Designing a nanobody against an M24 family metallopeptidase

The target is a bacterial M24 family metallopeptidase.

Target sequence: MSITTQDELAGMQRAGRVVADALAAMREAVVPGATPADIEAVGADILRRHGARAAPVVVYDAPCAAFISVNDAVVHGLPTRTRLRAGDLVKIDVTPQLDGFIADGAITVPVEPSTSRGRRLAQSAERALAS

Starting nanobody, numbered sequentially along the chain: QVQLQESGGGLVQPGGSLRLSCAASGDTFSILIIGWYRQSPGKQRELVATIDTAGIRTHVYSVKGRFTISRENAKNAWYLQMNSLKPEDTGVYYCHALLTGGRDSWGQGTQVTVSS

The predicted pose of the binder on its target:
Amino acid sequence: MSITTQDELAGMQRAGRVVADALAAMREAVVPGATPADIEAVGADILRRHGARAAPVVVYDAPCAAFISVNDAVVHGLPTRTRLRAGDLVKIDVTPQLDGFIADGAITVPVEPSTSRGRRLAQSAERALAS
Amino acid sequence: QVQLQESGGGLVQPGGSLRLSCAASGDTFSILIIGWYRQSPGKQRELVATIDTAGIRTHVYSVKGRFTISRENAKNAWYLQMNSLKPEDTGVYYCHALLTGGRDSWGQGTQVTVSS
């Protein structure tokens, strides 16, 4: 493998790491009471920390860091009833760009019944929205 | 040891589409990353797209929205769907596997020609 090819592969691996880190953080935010906006905000923060930009504005004609669907419905700016409930199925698709590369990945996360950890995350999300 | 065989290249008009295939045989459980590279006339070989075992995909920005790497779980096969092809996309396309232990393997290449 040439030096230039190794540099390109390393660049793609860095962009892929942004996706992996964003999906991991967003997965942790999938709890009862959270909203898709809460989850998008978590992903946007990860992209910002890596110096990456959201590509979905350009590629998917959408103004967000991630596509989020709940039970197969894309939910942007939905009514107040969009708070997640146990048993909902959340799909998250993230598409950052970094250093001339665009990366993407997706996960599907079931919303689990409340736990003490899940309650703390949901409570933090609610306080952030209220401030 | 991993062997890679590309197919699906050909002559296509600007704006057309092709789907390249990469079939792997041998010790395929050692594959960590599959990549597509291309070499245009008079240029160095360049990385176009990768996909890892977690399904995370990466593309060079110049092909965003036009090319998509994918895999077929049941067949040890990977694809590069190429849409809205331009003359600049002309070149030999190679499949590459990054393997455990820092080893790698290359296919023989398939020619893609985009011309009127």

All structures and binding outcomes here are computed predictions, not measurements.

The first trial makes two mutations in the nanobody's CDR2, T50N and I56V. T50 rests against the target's M12, and I56 covers G16, V19 and A20 on a target helix. This variant's interface is predicted to be far weaker than that of the parent sequence, the best design so far. The model cannot place it reliably on the target. A more polar residue at 50 or a shorter one at 56 could be responsible.

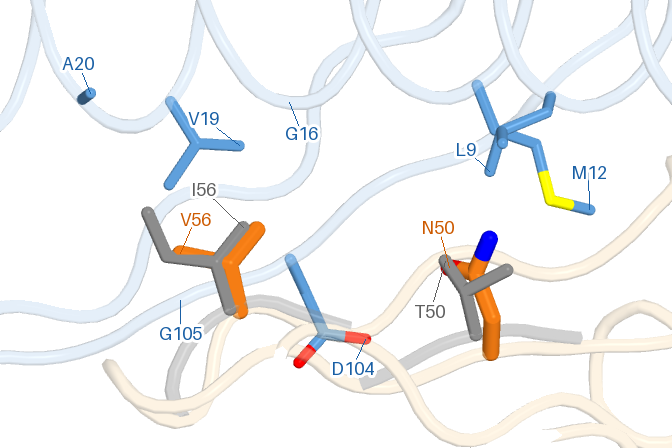
T50N and I56V near target M12, G16, V19 and A20, with old side chains in gray, new ones in orange and target residues in blue. These views use one predicted model apiece and draw its polar contacts as dashes; the text goes by what most predictions agree on, which may be fewer bonds.

Next come I33R in CDR1 and R57M in CDR2. I33 touches the target's Q13, while R57 holds the target's D104 through both a salt bridge and a backbone hydrogen bond. The variant shows much poorer predicted binding, with no dependable pose. Methionine cannot form the salt bridge, and arginine brings charge to a packing position, so either mutation may be costly.

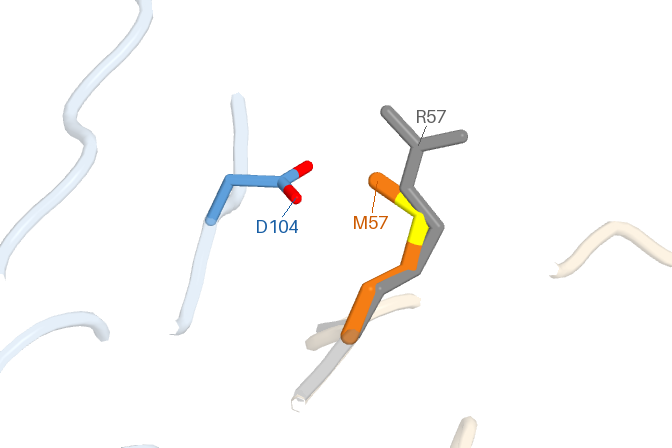
R57M beside target D104, with the variant laid onto the parent's pose.

The third trial is I56N alone, replacing the isoleucine that lies over the target's G16, V19 and A20. The prediction is a far worse binder, again without a settled pose. That small, nonpolar patch probably needs a hydrophobic partner, since it offers little to an asparagine amide.

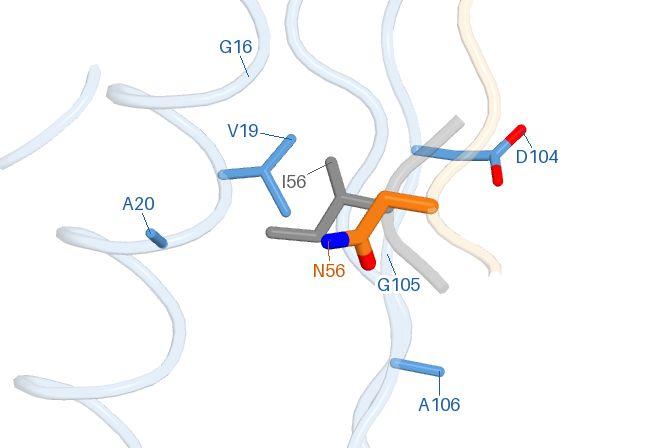
I56N near target G16, V19 and A20.

T58V and H59Y change neighboring CDR2 residues. T58 sits against the target's M12, F101 and A103 and hydrogen-bonds to the M12 backbone, while H59 pairs its backbone with that of target I102. This variant is predicted to bind the target more strongly and becomes the parent sequence. V58 gives up the hydrogen bond but keeps the packing, Y59 keeps the backbone pairing, and the nanobody's K64 gains a salt bridge to target D104. Valine has threonine's shape without the hydroxyl and plausibly suits these greasy neighbors, though the trial cannot separate the two mutations.

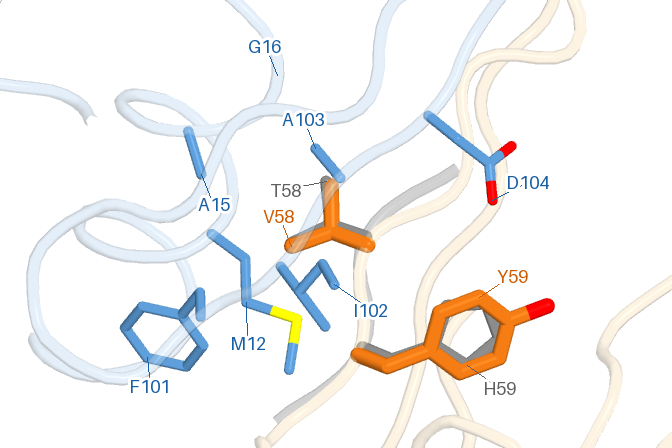
T58V and H59Y among target M12, F101, I102 and A103.

I56L and R57K follow, at the isoleucine on the helix patch and the arginine paired with target D104. The modelled interface binds far worse. L56 reaches G16 and V19 but misses A20, and K57 keeps only the backbone hydrogen bond. The nanobody's V58 also loses target F101, while its L98 picks up target M1. Leucine's different branching may shift how the loop sits, although the lysine could contribute too.

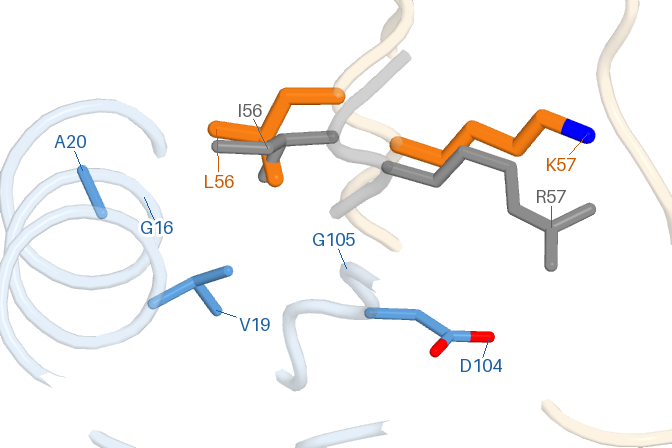
I56L and R57K near target G16, V19, A20 and D104.

Y59F removes the hydroxyl from a residue that meets target I102 through its backbone. The variant shows essentially unchanged predicted binding, so the parent stays. F59 keeps the backbone bond, while the nanobody's Y61 loses contact with I102 and its K64 loses the salt bridge. Neither those contacts nor the hydroxyl seems to count for much.

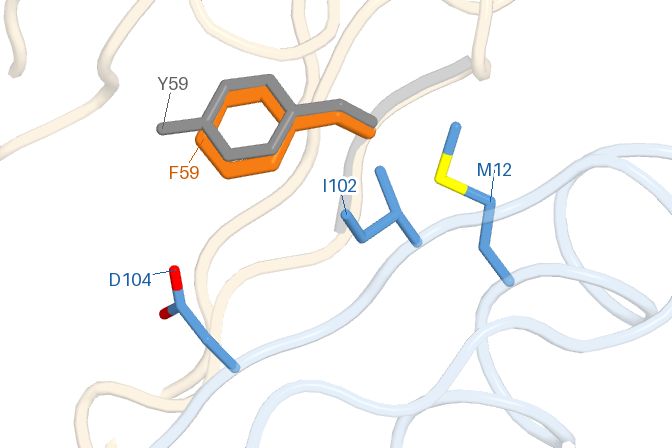
Y59F near target M12, I102 and D104.

R57Y puts an aromatic ring in place of the arginine that forms a salt bridge with target D104. The computed result is a much worse binder. Y57 retains the backbone bond and still leans on D104, and the nanobody's Y59 gains contact with target I102, but the salt bridges from both 57 and K64 are gone. A rigid, neutral ring is probably a poor substitute for a flexible, positive side chain beside this aspartate.

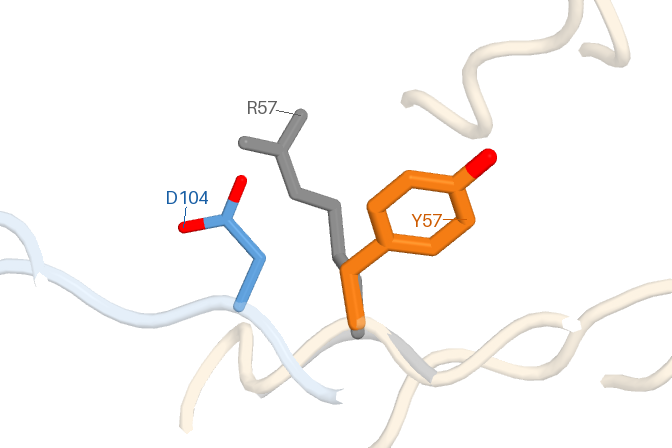
R57Y beside target D104, with the parent laid onto the new pose.

R57K and Y59H alter the two residues whose backbones pair with target D104 and I102. The variant is expected to bind about as strongly as the parent, which is retained. Both backbone bonds survive, and K57 touches D104 without a salt bridge. The nanobody's Y61 loses its hydrogen bond to target Q97 and its contact with I102, and K64 loses its salt bridge. Lysine looks acceptable here, which casts suspicion on I56L in the earlier pair.

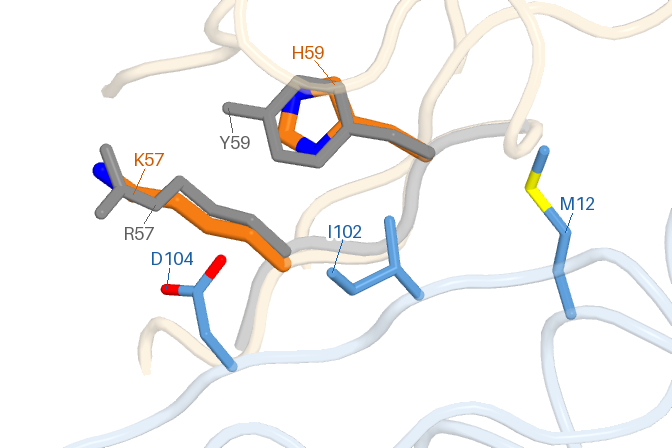
R57K and Y59H near target I102 and D104.

I56T and Y59M replace the isoleucine over the target's G16, V19 and A20 and the tyrosine paired with I102. For this variant, the interface is predicted to bind worse. T56 reaches only V19, M59 preserves the backbone bond, and the K64 salt bridge disappears. Since position 59 has tolerated other changes, reduced cover of the helix is the likelier cause.

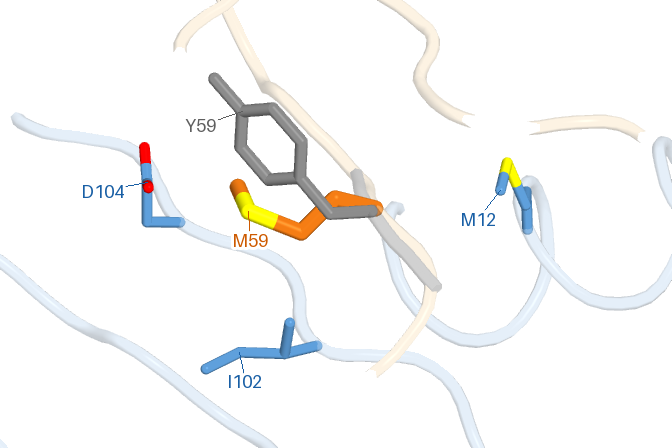
Y59M near target M12, I102 and D104.

The next trial combines G55A and Y59H in CDR2. G55 only grazes target D104, and Y59 makes the backbone bond to I102. The variant shows better predicted binding, and both mutations go into the parent sequence. A55 remains at the fringe of the interface, H59 keeps the bond, and the K64 salt bridge is lost, so the contacts do not explain the gain. Alanine might stiffen the loop, but it is not tested alone.

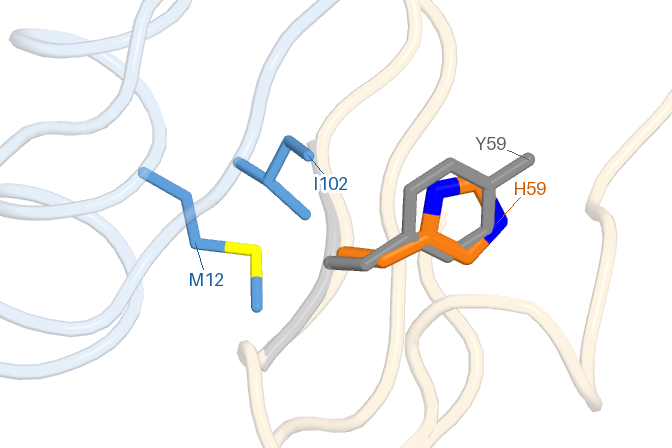
Y59H near target M12 and I102, with the parent laid onto the new pose.

G102D adds a charge in the nanobody's CDR3, at a glycine with no lasting target contact. The model gives no real change in binding, and the mutation is not kept. The aspartate also stays clear of the target, which probably explains the indifference.

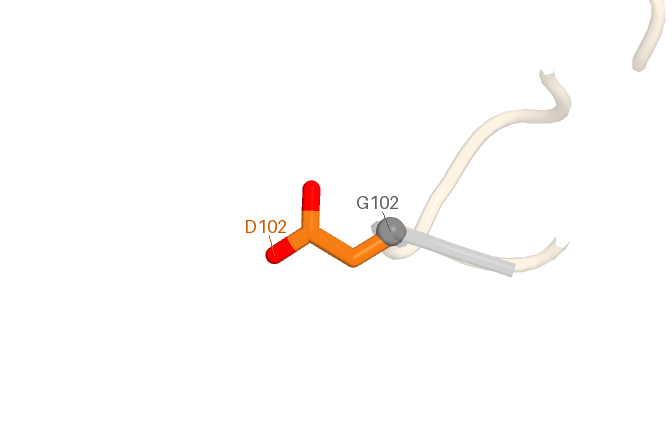
G102D, with no target residue close enough to be drawn.

T50I replaces the threonine resting on target M12. This variant is predicted to bind more strongly than the parent and takes its place. I50 touches L9 as well as M12. Isoleucine keeps threonine's branching near the backbone while extending a nonpolar surface, which likely lets it cover more of the helix's hydrophobic face.

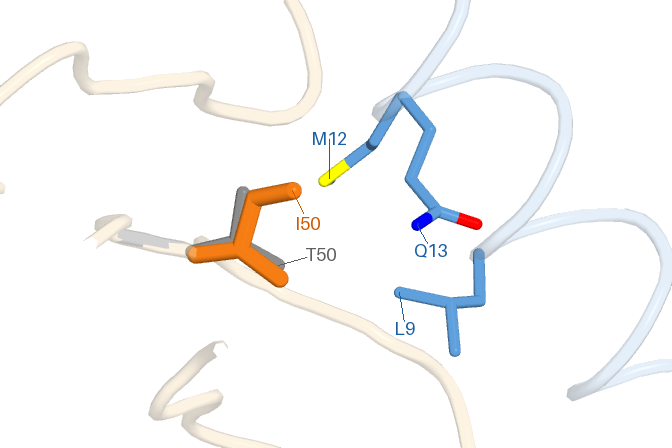
T50I near target L9, M12 and Q13.

I33F enlarges the CDR1 residue that lies against target Q13. The variant's computed interface binds worse. F33 still touches Q13, but the nanobody's H96 loses contact with target M1. The ring gains no new partner and may nudge the surfaces apart.

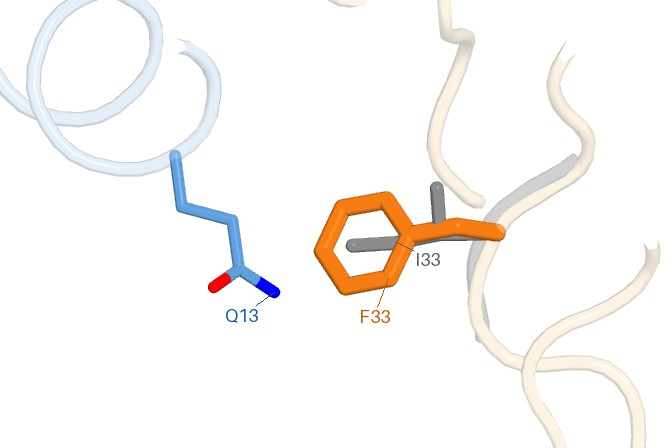
I33F beside target Q13.

V58W comes paired with D104F in the nanobody's own CDR3. V58 nestles against the target's M12, F101 and A103, while the nanobody's D104 just brushes target M1. The variant shows far poorer predicted binding. It docks differently, with W58 on target P63 and F104 on target V59. Tryptophan is probably too large for the space valine fills, though the new phenylalanine may also favor the move.

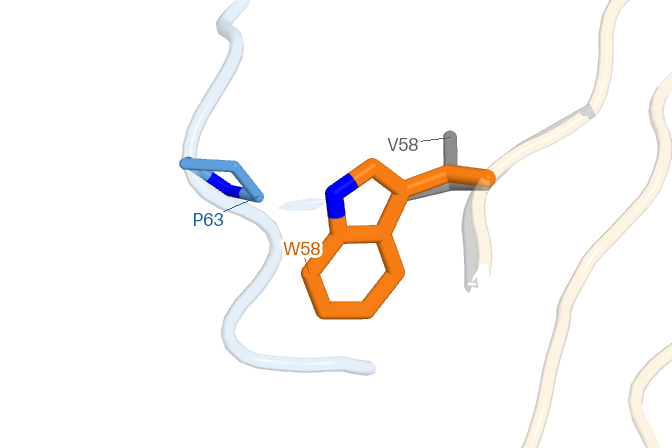
V58W near target P63, with the parent laid onto the new pose.

I50L is tried with L98F in CDR3. I50 covers the target's L9 and M12, and L98 makes only light contact with L9 and Q13. The prediction is a far worse binder, for which no convincing pose emerges. Leucine may fit the helix less well, or phenylalanine may crowd it, and the pair leaves this open.

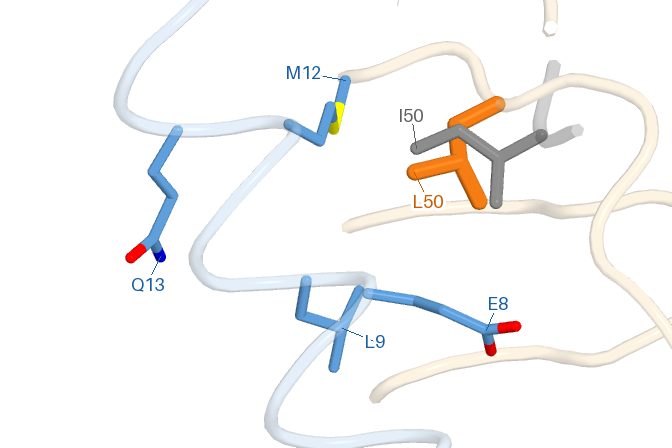
I50L near target E8, L9, M12 and Q13.

R57K is now tested alone, replacing the arginine that pairs with target D104. The variant is predicted to bind about as strongly as the parent, which keeps its arginine. K57 holds the backbone bond but loses the side-chain contacts, and the nanobody's Y61 shifts from target I102 to Q97. The salt bridge itself thus seems dispensable, and what lysine offers over tyrosine may be flexibility or a nearby positive charge.

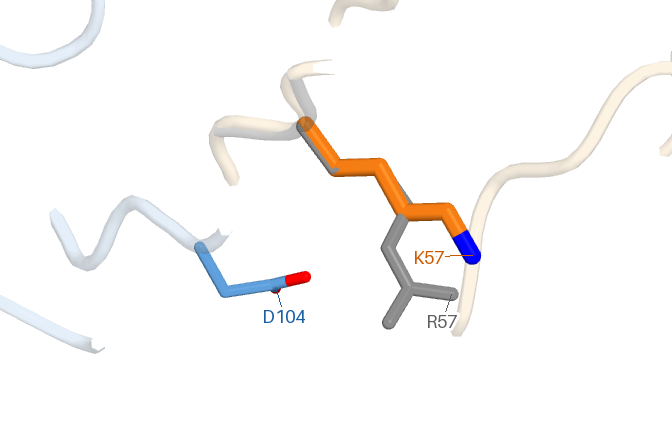
R57K beside target D104.

I56P and L98M change the isoleucine on the target's G16, V19 and A20 and the leucine skimming L9 and Q13. The interface is expected to be far weaker, and the model finds no reliable placement. Proline would shorten the side chain and constrain the backbone just before the residues that pair with the target's strand. That makes it the likelier culprit, although L98M is not excluded.

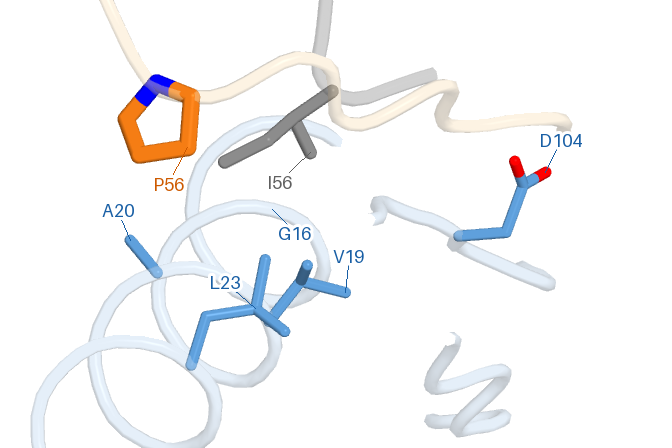
I56P near target G16, V19 and A20, with the variant laid onto the parent's pose.

V58T returns the starting threonine to the site among the target's M12, F101 and A103. The variant shows much poorer predicted binding and has no trustworthy pose. With the shape nearly unchanged, the likely cost is a hydroxyl in nonpolar surroundings, which supports a role for valine in the earlier gain. The starting design does dock with threonine here, so the size of the penalty apparently depends on the other mutations.

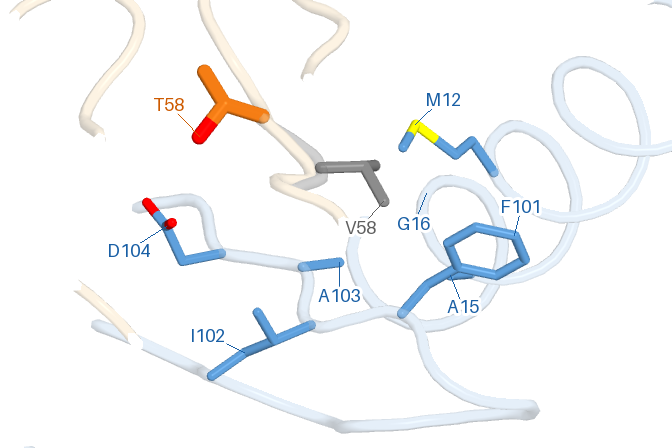
V58T among target M12, F101 and A103, with the variant laid onto the parent's pose.

The best design overall carries T50I, G55A and T58V, with position 59 back at histidine. It has a confidently modelled interface and is predicted to bind far better than the start.

Final sequence: QVQLQESGGGLVQPGGSLRLSCAASGDTFSILIIGWYRQSPGKQRELVAIIDTAAIRVHVYSVKGRFTISRENAKNAWYLQMNSLKPEDTGVYYCHALLTGGRDSWGQGTQVTVSS

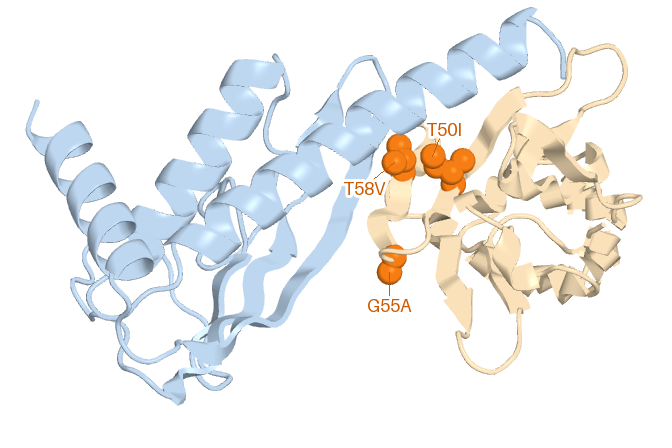
The final complex, with the target in pale blue, the nanobody in pale orange and side chains that differ from the start as orange spheres.

The predictions favor a nanobody that covers the target's helix with compact hydrophobic side chains in CDR2: I50 on L9 and M12, I56 on G16, V19 and A20, and V58 among M12, F101 and A103. Every variant that replaces I56 fares worse. Framework residues Y37 and L47 also lie against the helix, though neither is varied.

Along the target's strand, the nanobody's positions 57, 59 and 61 make backbone hydrogen bonds to D104, I102 and G100. The predictions favor arginine or lysine at 57, accept histidine, tyrosine or phenylalanine at 59, and prefer the design combining A55 with H59. They argue against polar residues at 56 and 58, aromatic rings at 33 and 57, and probably extra bulk at 58.